# Tuning a nanobody against Blr1672

A tryptophan sits on a helix of Blr1672, a protein from Nitrobacteraceae, and its broad ring is the landmark of the site studied here. We follow a nanobody against this site as it is mutated. Every structure and effect on binding described below comes from computation, and none has been measured in a laboratory.

Target sequence: MSLVALARCCPTWADFRPVHAFEAQVDVVATRSSGAFTRVFELRVVQVADQIAVFERPVGGTLPACCPERHINPDGSFCIGLRAGDGITGASATAWWEKLHVFILCQETAAEAGFWPGEAQLSHGEAAEIELAAERAADQLGLQSVYREAVAFGSGPIASGLAKINQKTGMLRNGRSACICGRTDRHRRPLLRRECHRCGQGCPVVLEHWRRIKVAEYWRGLRGQACCGTMRECPLKKAGPTDGTAISRGTGA

Starting nanobody: QVQLVESGGGMVQPGGSLRLSCAASGFISIIYAMSWVRRAPGKGPEWVSYISLLNRTTLYADSVKGRFTISRDNAKNTLYLQMNSLKPEDTALYYCARRYGGYPLKYYWGQGTQVTVSS

Modelled complex:
């Protein structure tokens, strides 16, 4: 389904060659703003259930095998944009191709300049979508600055409210305390937390908890990853990577 | 432990309806994209429907669009597929799926629930 939609909308700058129902080889040449062409990027596009993932062929061939700041995930897949690979249809296939084109140009800039153009300000991966939802929920409650404090510093009423989350359900525990939203009932009494539990996706505390689950999942996938060395400001450099030993697979003793 | 248990399948005449359920445990369903996939006798897997994290987007295969509806109940941690105007070609073993790990792309699958549409 998704691969068929991509094939139907394949632009002239890409060569789409199906391997089987859920995989294709794709060669891409992007056009710079100057009109110059990039080199050929040899890619592998796979569909697993409802998701489209893109990889260099082979992973790590000419691009880093993993680099958060270059939007290359721990498994080598590309993050070409928020929700880009989710449920591709005929309507979204053209947008997907456009995002891939931009991604390839960004890789060229990163290689030349050492930073990612159009710096992202959101959490990595799927956590970004939850962060946007949490920001909107907080804004609707007049808690914009409180939410920014929770994300930036881990402090304030939203961050403190995480202690009241049921870890199994990911929702606020029922209770007689006033809800962080500050809302009142029809009698001007504070809305209680047990009454607010129904606002799951509308509660910035619940959404921030969910965001942190996804952030933890993202960095868990990076456990043991060395910095690729190509970016000026990479968080993985603080982990003390060993330059010049990226291909070594010696057995330690 | 992540588990997915499908139910609600059965035999139905053409034009009939069924509602499939996928009970999820061991994870918070709404922060994961989930799908329905079916396998007809002698055929490979066919993607049927998708729901994104936070339920922002739903998508359907052309063959079921307008007849099937995917939904999710966060309180019950359960995914649904409402199937209306069923046709014989909808006969298949239906699975729900959830991505895990992300790196590489891997999925949890349930055991499946059989749907049979015949006169």
């Amino acid at each position: 389904m998704s691969l068929v939609a991509l094939a139907r909308c394949c632009p002239t700058w890409a060569d789409f060659r199906p391997v089987h129902a859920f995989e294709a080889q794709v060669d891409v040449v992007a056009t710079r703003s100057s009109g110059a062409f990039t080199r050929v990027f040899e890619l592998r596009v796979v569909q697993v259930a409802d998701q489209i993932a893109v990889f260099e062929r082979p992973v790590g061939g000419t691009l880093p095998a993993c680099c958060p700041e270059r939007h290359i995930n721990p498994d080598g897949s590309f993050c070409i944009g928020l929700r880009a690979g989710d449920g591709i249809t005929g309507a979204s296939a053209t947008a997907w191709w456009e995002k891939l084109h931009v991604f390839i140009l960004c890789q060229e800039t990163a290689a030349e300049a050492g930073f990612w153009p159009g710096e992202a300000q959101l959490s990595h991966g799927e956590a970004a979508e939850i962060e946007l939802a949490a920001e909107r929920a907080a804004d609707q409650l007049g808690l914009q600055s409180v939410y920014r404090e929770a994300v930036a510093f881990g402090s304030g009423p939203i961050a403190s409210g995480l202690a009241k989350i049921n870890q199994k359900t990911g929702m606020l525990r029922n209770g007689r305390s006033a809800c962080i939203c500050g809302r009142t009932d029809r009698h001007r009494r504070p809305l209680l937390r047990r009454e607010c539990h129904r606002c799951g996706q509308g509660c910035p505390v619940v959404l921030e908890h969910w965001r942190r689950i996804k952030v933890a999942e993202y960095w868990r996938g990076l456990r043991g990853q060395a910095c690729c060395g190509t970016m000026r400001e990479c968080p993985l450099k603080k982990a003390g990577p060993t330059d010049g030993t990226a291909i070594s697979r010696g057995t330690g003793a | 432990q992540v588990q997915l248990v499908e139910s609600g399948g059965g035999m139905v005449q053409p034009g009939g309806s069924l509602r499939l359920s996928c009970a999820a445990s061991g994870f918070i369903s709404i922060i994961y994209a989930m799908s329905w996939v079916r396998r007809a006798p002698g055929k490979g897997p066919e993607w049927v429907s998708y729901i994104s994290l936070l339920n922002r987007t739903t998508l359907y295969a052309d063959s079921v669009k307008g007849r099937f509806t995917i939904s999710r109940d966060n309180a019950k941690n359960t995914l649904y597929l409402q199937m209306n105007s069923l046709k014989p070609e909808d006969t298949a073993l239906y699975y729900c799926a959830r991505r895990y790990g992300g790196y590489p792309l891997k999925y949890y699958w349930g055991q499946g629930t059989q749907v049979t549409v015949s006169s």

Residues are numbered sequentially along each chain, without an antibody numbering scheme.

The target's tryptophan, W210, belongs to a helical surface that also carries I130, I213 and the charged E126, E129, K214 and E217. The nanobody's CDR1 and part of CDR2 meet this surface. CDR3 and framework residue W47 face another region of the target, made of the strands and turn from V46 to F55 and the loop around D75.

Each design is made from, and compared with, the best so far, called the working design. At first this is the starting nanobody.

## 1. Y100→E

With Y100→E in CDR3, predicted affinity rises. Neither tyrosine nor glutamate holds a steady contact with the target, so direct contacts do not explain the gain. Elsewhere, binder W47, L59 and L105 pick up target A49, D50 and V46 respectively, while binder Y103 stops resting against target N73. E100 enters the working design.

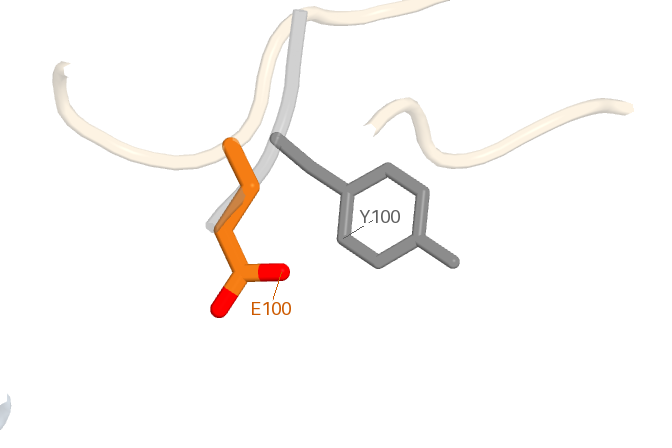
Y100→E, with the old side chain gray and the new one orange; target residues, blue in close-ups, are too distant to appear here. Each close-up shows one of several predicted models, with close polar atoms joined by dashes; only those that persist from model to model count as bonds in the text.

## 2. Y50→W and R99→M

Pairing Y50→W in CDR2 with R99→M in CDR3 makes the modelled interaction weaker. Y50 hydrogen-bonds to target Q51 and D86, while R99 bonds to Q51 and forms a salt bridge with target E126. The bulkier tryptophan only grazes D86, methionine finds no lasting partner, and the nanobody shifts. Losing these polar links is the likely cost, and neither mutation is kept.

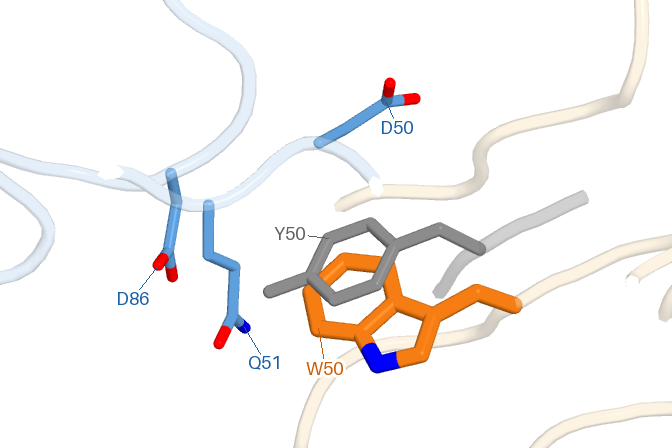
Y50→W beside target D50, Q51 and D86.

## 3. P104→F

The CDR3 mutation P104→F is predicted to boost binding. Proline only skims the target, whereas phenylalanine lies against strand residues V48, Q51, I52 and A53 and makes a backbone hydrogen bond to target D75. The larger ring probably buries a mostly nonpolar patch that proline leaves uncovered. Although binder L54 loses a backbone hydrogen bond to target Q201, F104 joins the working design.

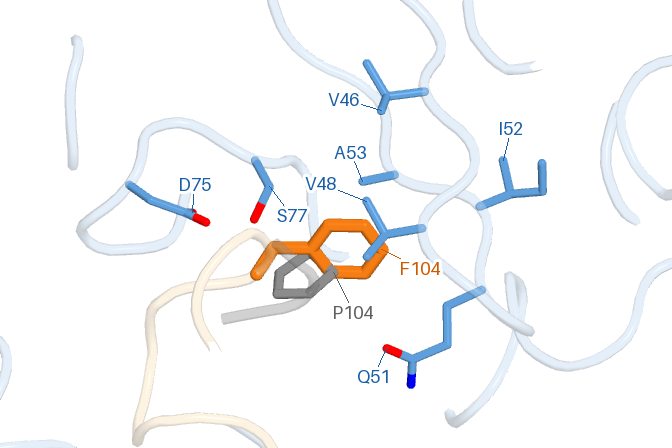
P104→F among target V46, V48, Q51, I52, A53, D75 and S77.

## 4. R99→Y and L105→I

When CDR3 takes R99→Y and L105→I, predicted affinity falls sharply. Arginine's hydrogen bond to target Q51 and leucine's contact with target V48 both disappear, and neither replacement engages the target in the shifted pose. Isoleucine matches leucine in size but branches nearer the backbone, so even that mutation may contribute. The working design is unchanged.

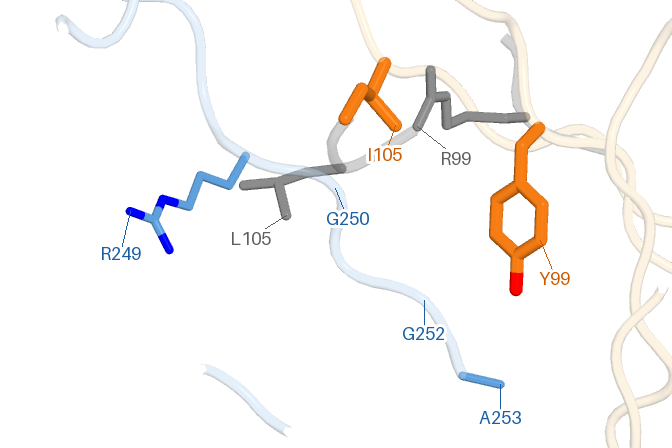
L105→I and R99→Y, with the old binder laid onto the new pose near target R249, G250, G252 and A253.

## 5. L54→S and R99→K

L54→S in CDR2 and R99→K in CDR3 are together predicted to diminish binding greatly. In the working design, L54 nestles against target I130 and W210, and R99 hydrogen-bonds to target Q51. The variant cannot be placed reliably, so its contacts are unknown. Serine offers little nonpolar surface, and lysine keeps arginine's charge without its hydrogen-bonding geometry. Either could matter, and both are dropped.

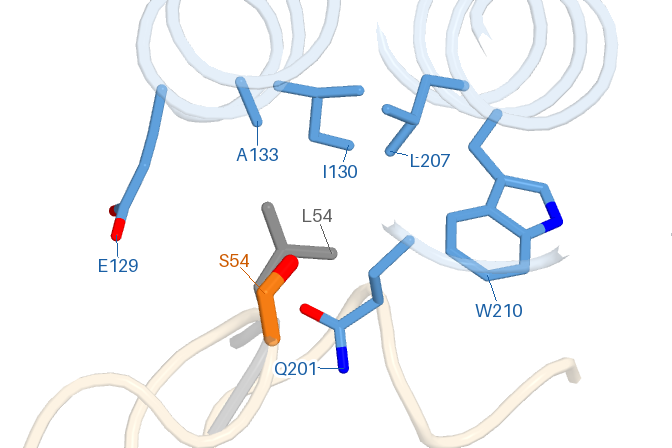
L54→S, laid onto the earlier design's pose, with target E129, I130, A133, Q201, L207 and W210.

## 6. Y32→R and L59→Y

With Y32→R in CDR1 and L59→Y in CDR2, the modelled interaction gets much weaker. Y32 ordinarily leans on and hydrogen-bonds to target E217, while L59 touches target G87. Arginine might look a natural partner for that glutamate, yet no trustworthy arrangement of the complex emerges. The cause cannot be assigned to either mutation, and Y32 and L59 stay.

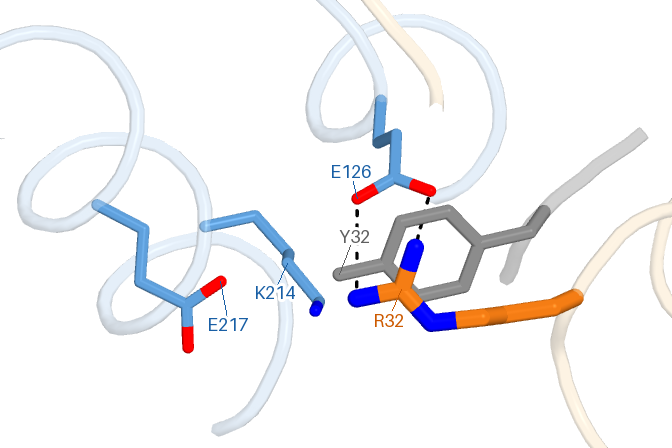
Y32→R near target E126, K214 and E217.

## 7. L54→Q and L59→Q

Making both L54→Q and L59→Q in CDR2 sends predicted affinity steeply down. Polar amides replace the leucines that meet target I130 and W210 on one side and G87 on the other, and the nanobody's position becomes uncertain. Together with design 5, this suggests that position 54 needs a hydrophobic side chain, although neither design tests it alone. Both leucines remain.

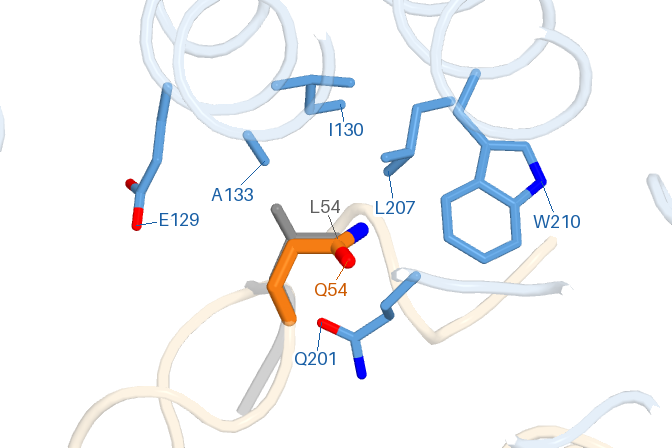
L54→Q, superimposed on the earlier design's pose, with target E129, I130, A133, Q201, L207 and W210.

## 8. I31→T

On its own, I31→T in CDR1 is predicted to diminish binding. Isoleucine fits among target I130, W210, I213 and K214. Threonine preserves the backbone hydrogen bond to K214, but its packing shrinks to W210 alone. The smaller, more polar side chain appears to underfill this hydrophobic niche, so the working design keeps I31.

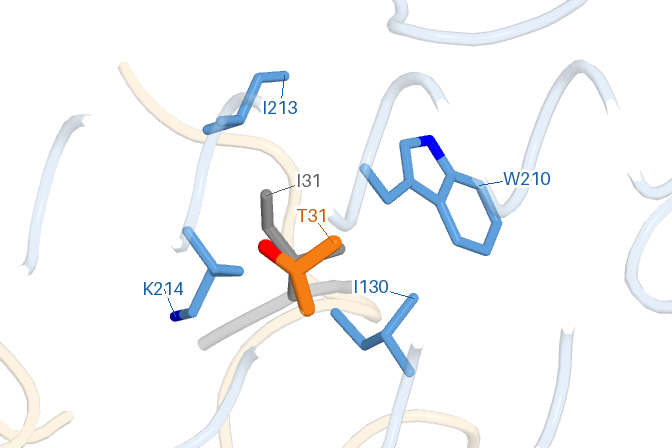
I31→T among target I130, W210, I213 and K214.

## 9. T57→D and Y107→L

After T57→D in CDR2 and Y107→L in CDR3, predicted affinity falls. Aspartate turns threonine's hydrogen bond with target R83 into a salt bridge, but leucine hardly reaches target V48, on which the tyrosine rests. The lost packing may outweigh the charge pair, or stripping water from aspartate may cost more than the bridge returns. Neither mutation carries forward.

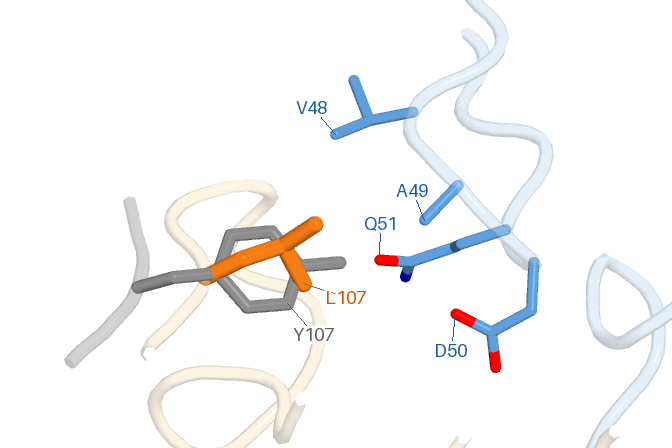
Y107→L alongside target V48, A49, D50 and Q51.

## 10. L53→Y

The CDR2 mutation L53→Y leaves the modelled interaction weaker. Leucine lies along target E126, E129 and I130. Tyrosine retains both glutamates, adds a hydrogen bond to E129 and reaches target R83, but gives up I130. That nonpolar contact seems to be worth more than the new polar ones, and L53 is retained.

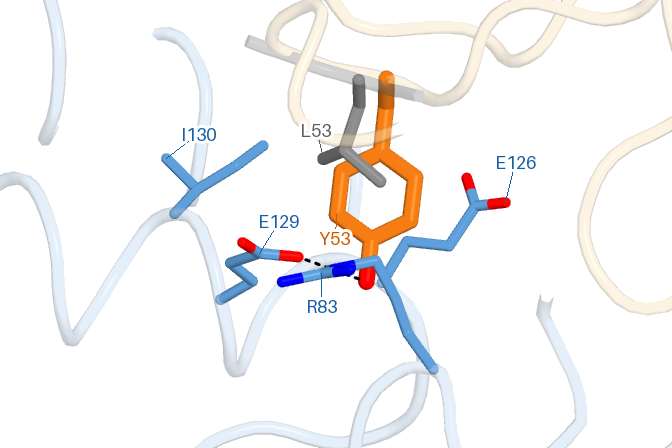
L53→Y with target R83, E126, E129 and I130.

## 11. Y50→N and F104→D

Combining Y50→N in CDR2 with F104→D in CDR3 brings a large fall in predicted affinity. Asparagine loses tyrosine's contacts with target D50 and D86. Aspartate leaves the strand patch covered by phenylalanine and merely brushes target G250 as the nanobody moves. A carboxylate probably suits that nonpolar patch poorly, though both mutations may share the cost. The working design stands.

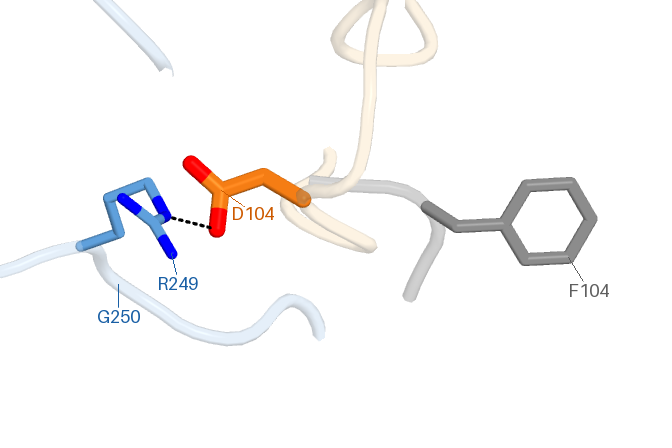
F104→D, with the old binder laid onto the new pose near target R249 and G250.

## 12. R56→S and G101→E

With R56→S in CDR2 and G101→E in CDR3, the modelled interaction gets stronger. Serine removes a positive charge from beside target R83 and R136 and hydrogen-bonds to target E129. Where glycine scarcely meets the target, glutamate forms a salt bridge with K214 and a hydrogen bond to the backbone of E126, despite that residue's like charge.

Nearby, binder G102 gains a backbone-to-backbone hydrogen bond with target D75, and binder Y103 and F104 reach target P74 and V46. Relieved repulsion and new polar links may both help. The two mutations pass into the working design.

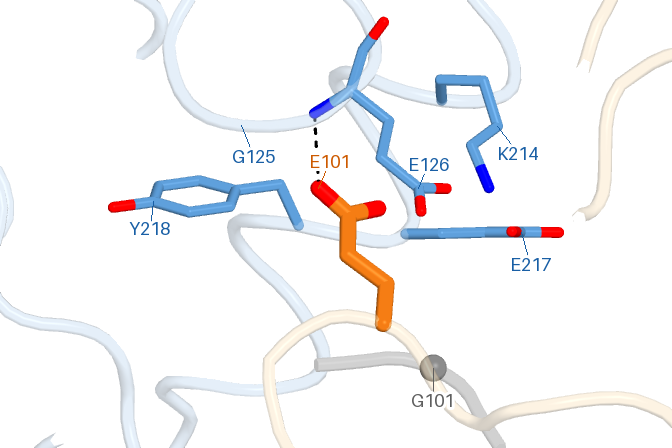
G101→E among target G125, E126, K214, E217 and Y218.

## 13. I30→F and E101→L

I30→F in CDR1 plus E101→L in CDR3 is predicted to diminish binding severely. Phenylalanine keeps isoleucine's contact with target W210 and adds Q201. Leucine, unable to reproduce glutamate's bonds to target K214 and E126, settles against E217. The contacts point to position 101 as the likelier cause, though this pair cannot prove it. Both mutations are set aside.

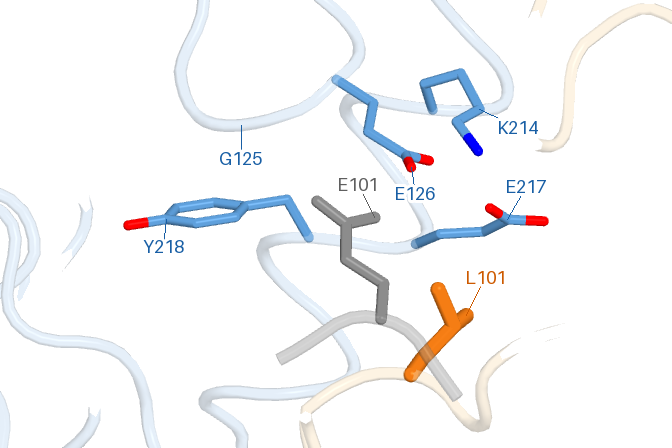
E101→L with target G125, E126, K214, E217 and Y218.

## 14. E101→R

When E101→R reverses this CDR3 charge, predicted affinity falls a long way. The links to target K214 and E126 vanish, and arginine lies against target E217, close to the positive R220. Binder Y50 also loses its hydrogen bond to target Q51. Despite the acidic neighbours, this position appears to favor a carboxylate that can pair with K214, and E101 stays.

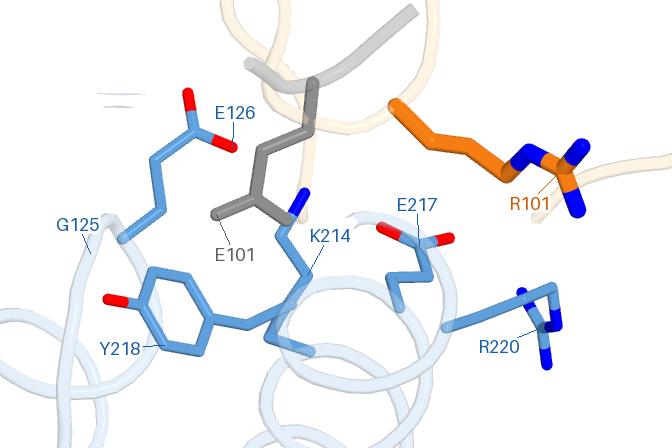
E101→R near target G125, E126, K214, E217, Y218 and R220.

## 15. Y32→N and Y50→G

Y32→N in CDR1 and Y50→G in CDR2 make the modelled interaction far weaker. Asparagine hydrogen-bonds to target K214 but surrenders tyrosine's hold on E217. Glycine has no side chain to replace Y50's packing and hydrogen bond with target Q51. New contacts elsewhere, including a bond from binder S52 to target R83, apparently cannot compensate. Both tyrosines are kept.

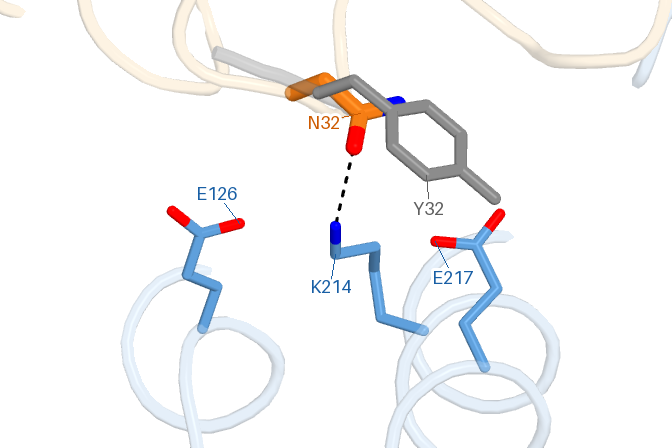
Y32→N beside target E126, K214 and E217.

## 16. I31→W

Under I31→W in CDR1, predicted affinity falls. Tryptophan keeps target I130, W210 and the backbone bond to K214, but trades packing against I213 and K214 for Q201, V206 and L207. The nanobody shifts, separating its I30 from target W210 and its Y50 from target Q51. Read with design 8, this suggests a niche suited to a medium-sized hydrophobic residue. I31 remains.

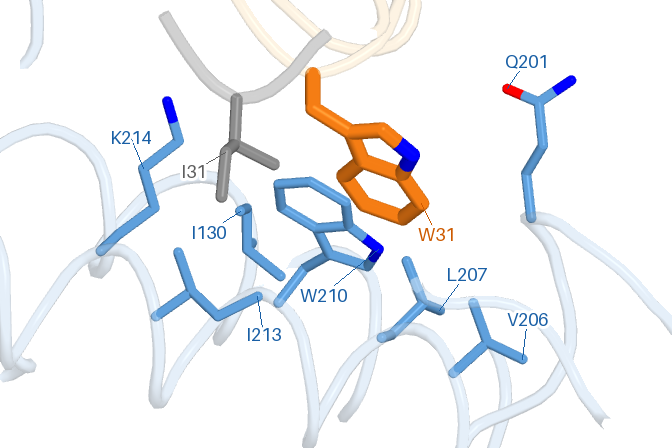
I31→W among target I130, Q201, V206, L207, W210, I213 and K214.

## 17. I28→H and F104→Y

Together, I28→H in CDR1 and F104→Y in CDR3 are predicted to diminish binding. Histidine sits more closely against target T169 and G170 than isoleucine does. Tyrosine keeps target V48, A53 and the backbone bond to D75 and adds S77, but loses V46, Q51 and I52. Its hydroxyl may prevent the ring from seating as before, although histidine's effect is not separated. Neither is adopted.

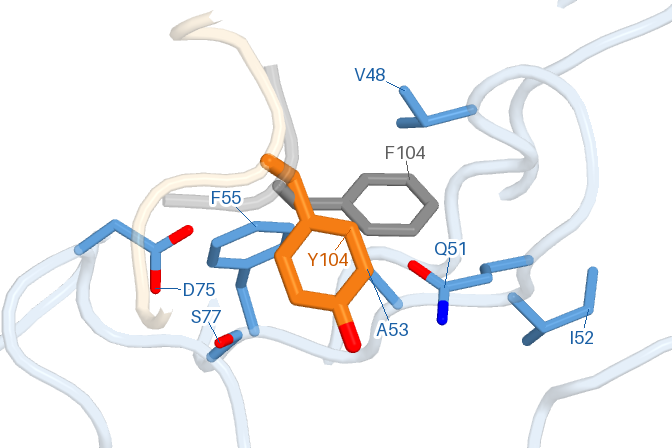
F104→Y with target V48, Q51, I52, A53, F55, D75 and S77.

## What this target wants from a binder

The best overall is design 12, which carries R56→S, Y100→E, G101→E and P104→F. Its predicted affinity is far above that of the starting nanobody, and its interface is modelled with confidence.

Final nanobody: QVQLVESGGGMVQPGGSLRLSCAASGFISIIYAMSWVRRAPGKGPEWVSYISLLNSTTLYADSVKGRFTISRDNAKNTLYLQMNSLKPEDTALYYCARREEGYFLKYYWGQGTQVTVSS

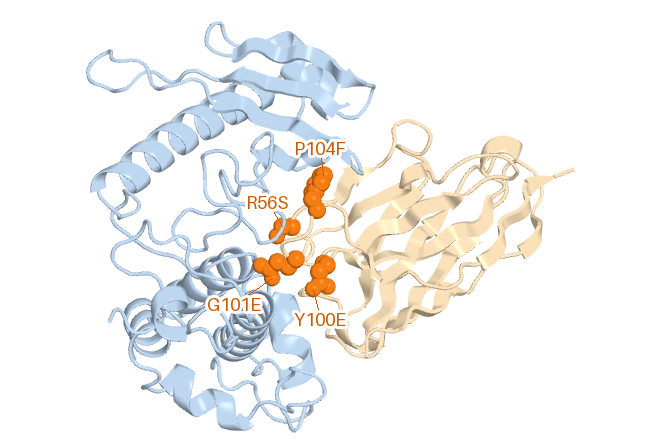
The whole final complex, with the target pale blue, the binder pale orange and side chains that differ from the start as orange spheres.

On the target's helices, the predictions favor medium-sized aliphatic side chains: binder I30, I31, L53 and L54 cover the surface around I130 and W210. The evidence is cleanest at positions 31 and 53, each mutated alone. On the target's strands they favor a nonpolar aromatic ring, binder F104, with the CDR3 backbone bonded to target D75 and binder Y103 against P74.

Around these patches, the favored polar pairings join binder E101 to target K214 and the E126 backbone, binder Y32 to target E217, and binder Y50 and R99 to target Q51. A small, neutral residue appears to suit binder position 56, near the target's arginines. Except for E101, these preferences rest on paired mutations. Binder E100 is also favored over tyrosine, without a direct contact to explain why.

The predictions argue against shrinking or enlarging I31, putting polar groups at positions 54 and 104, or placing a positive charge at 101. They also discourage giving up snug hydrophobic packing for an extra hydrogen bond or salt bridge.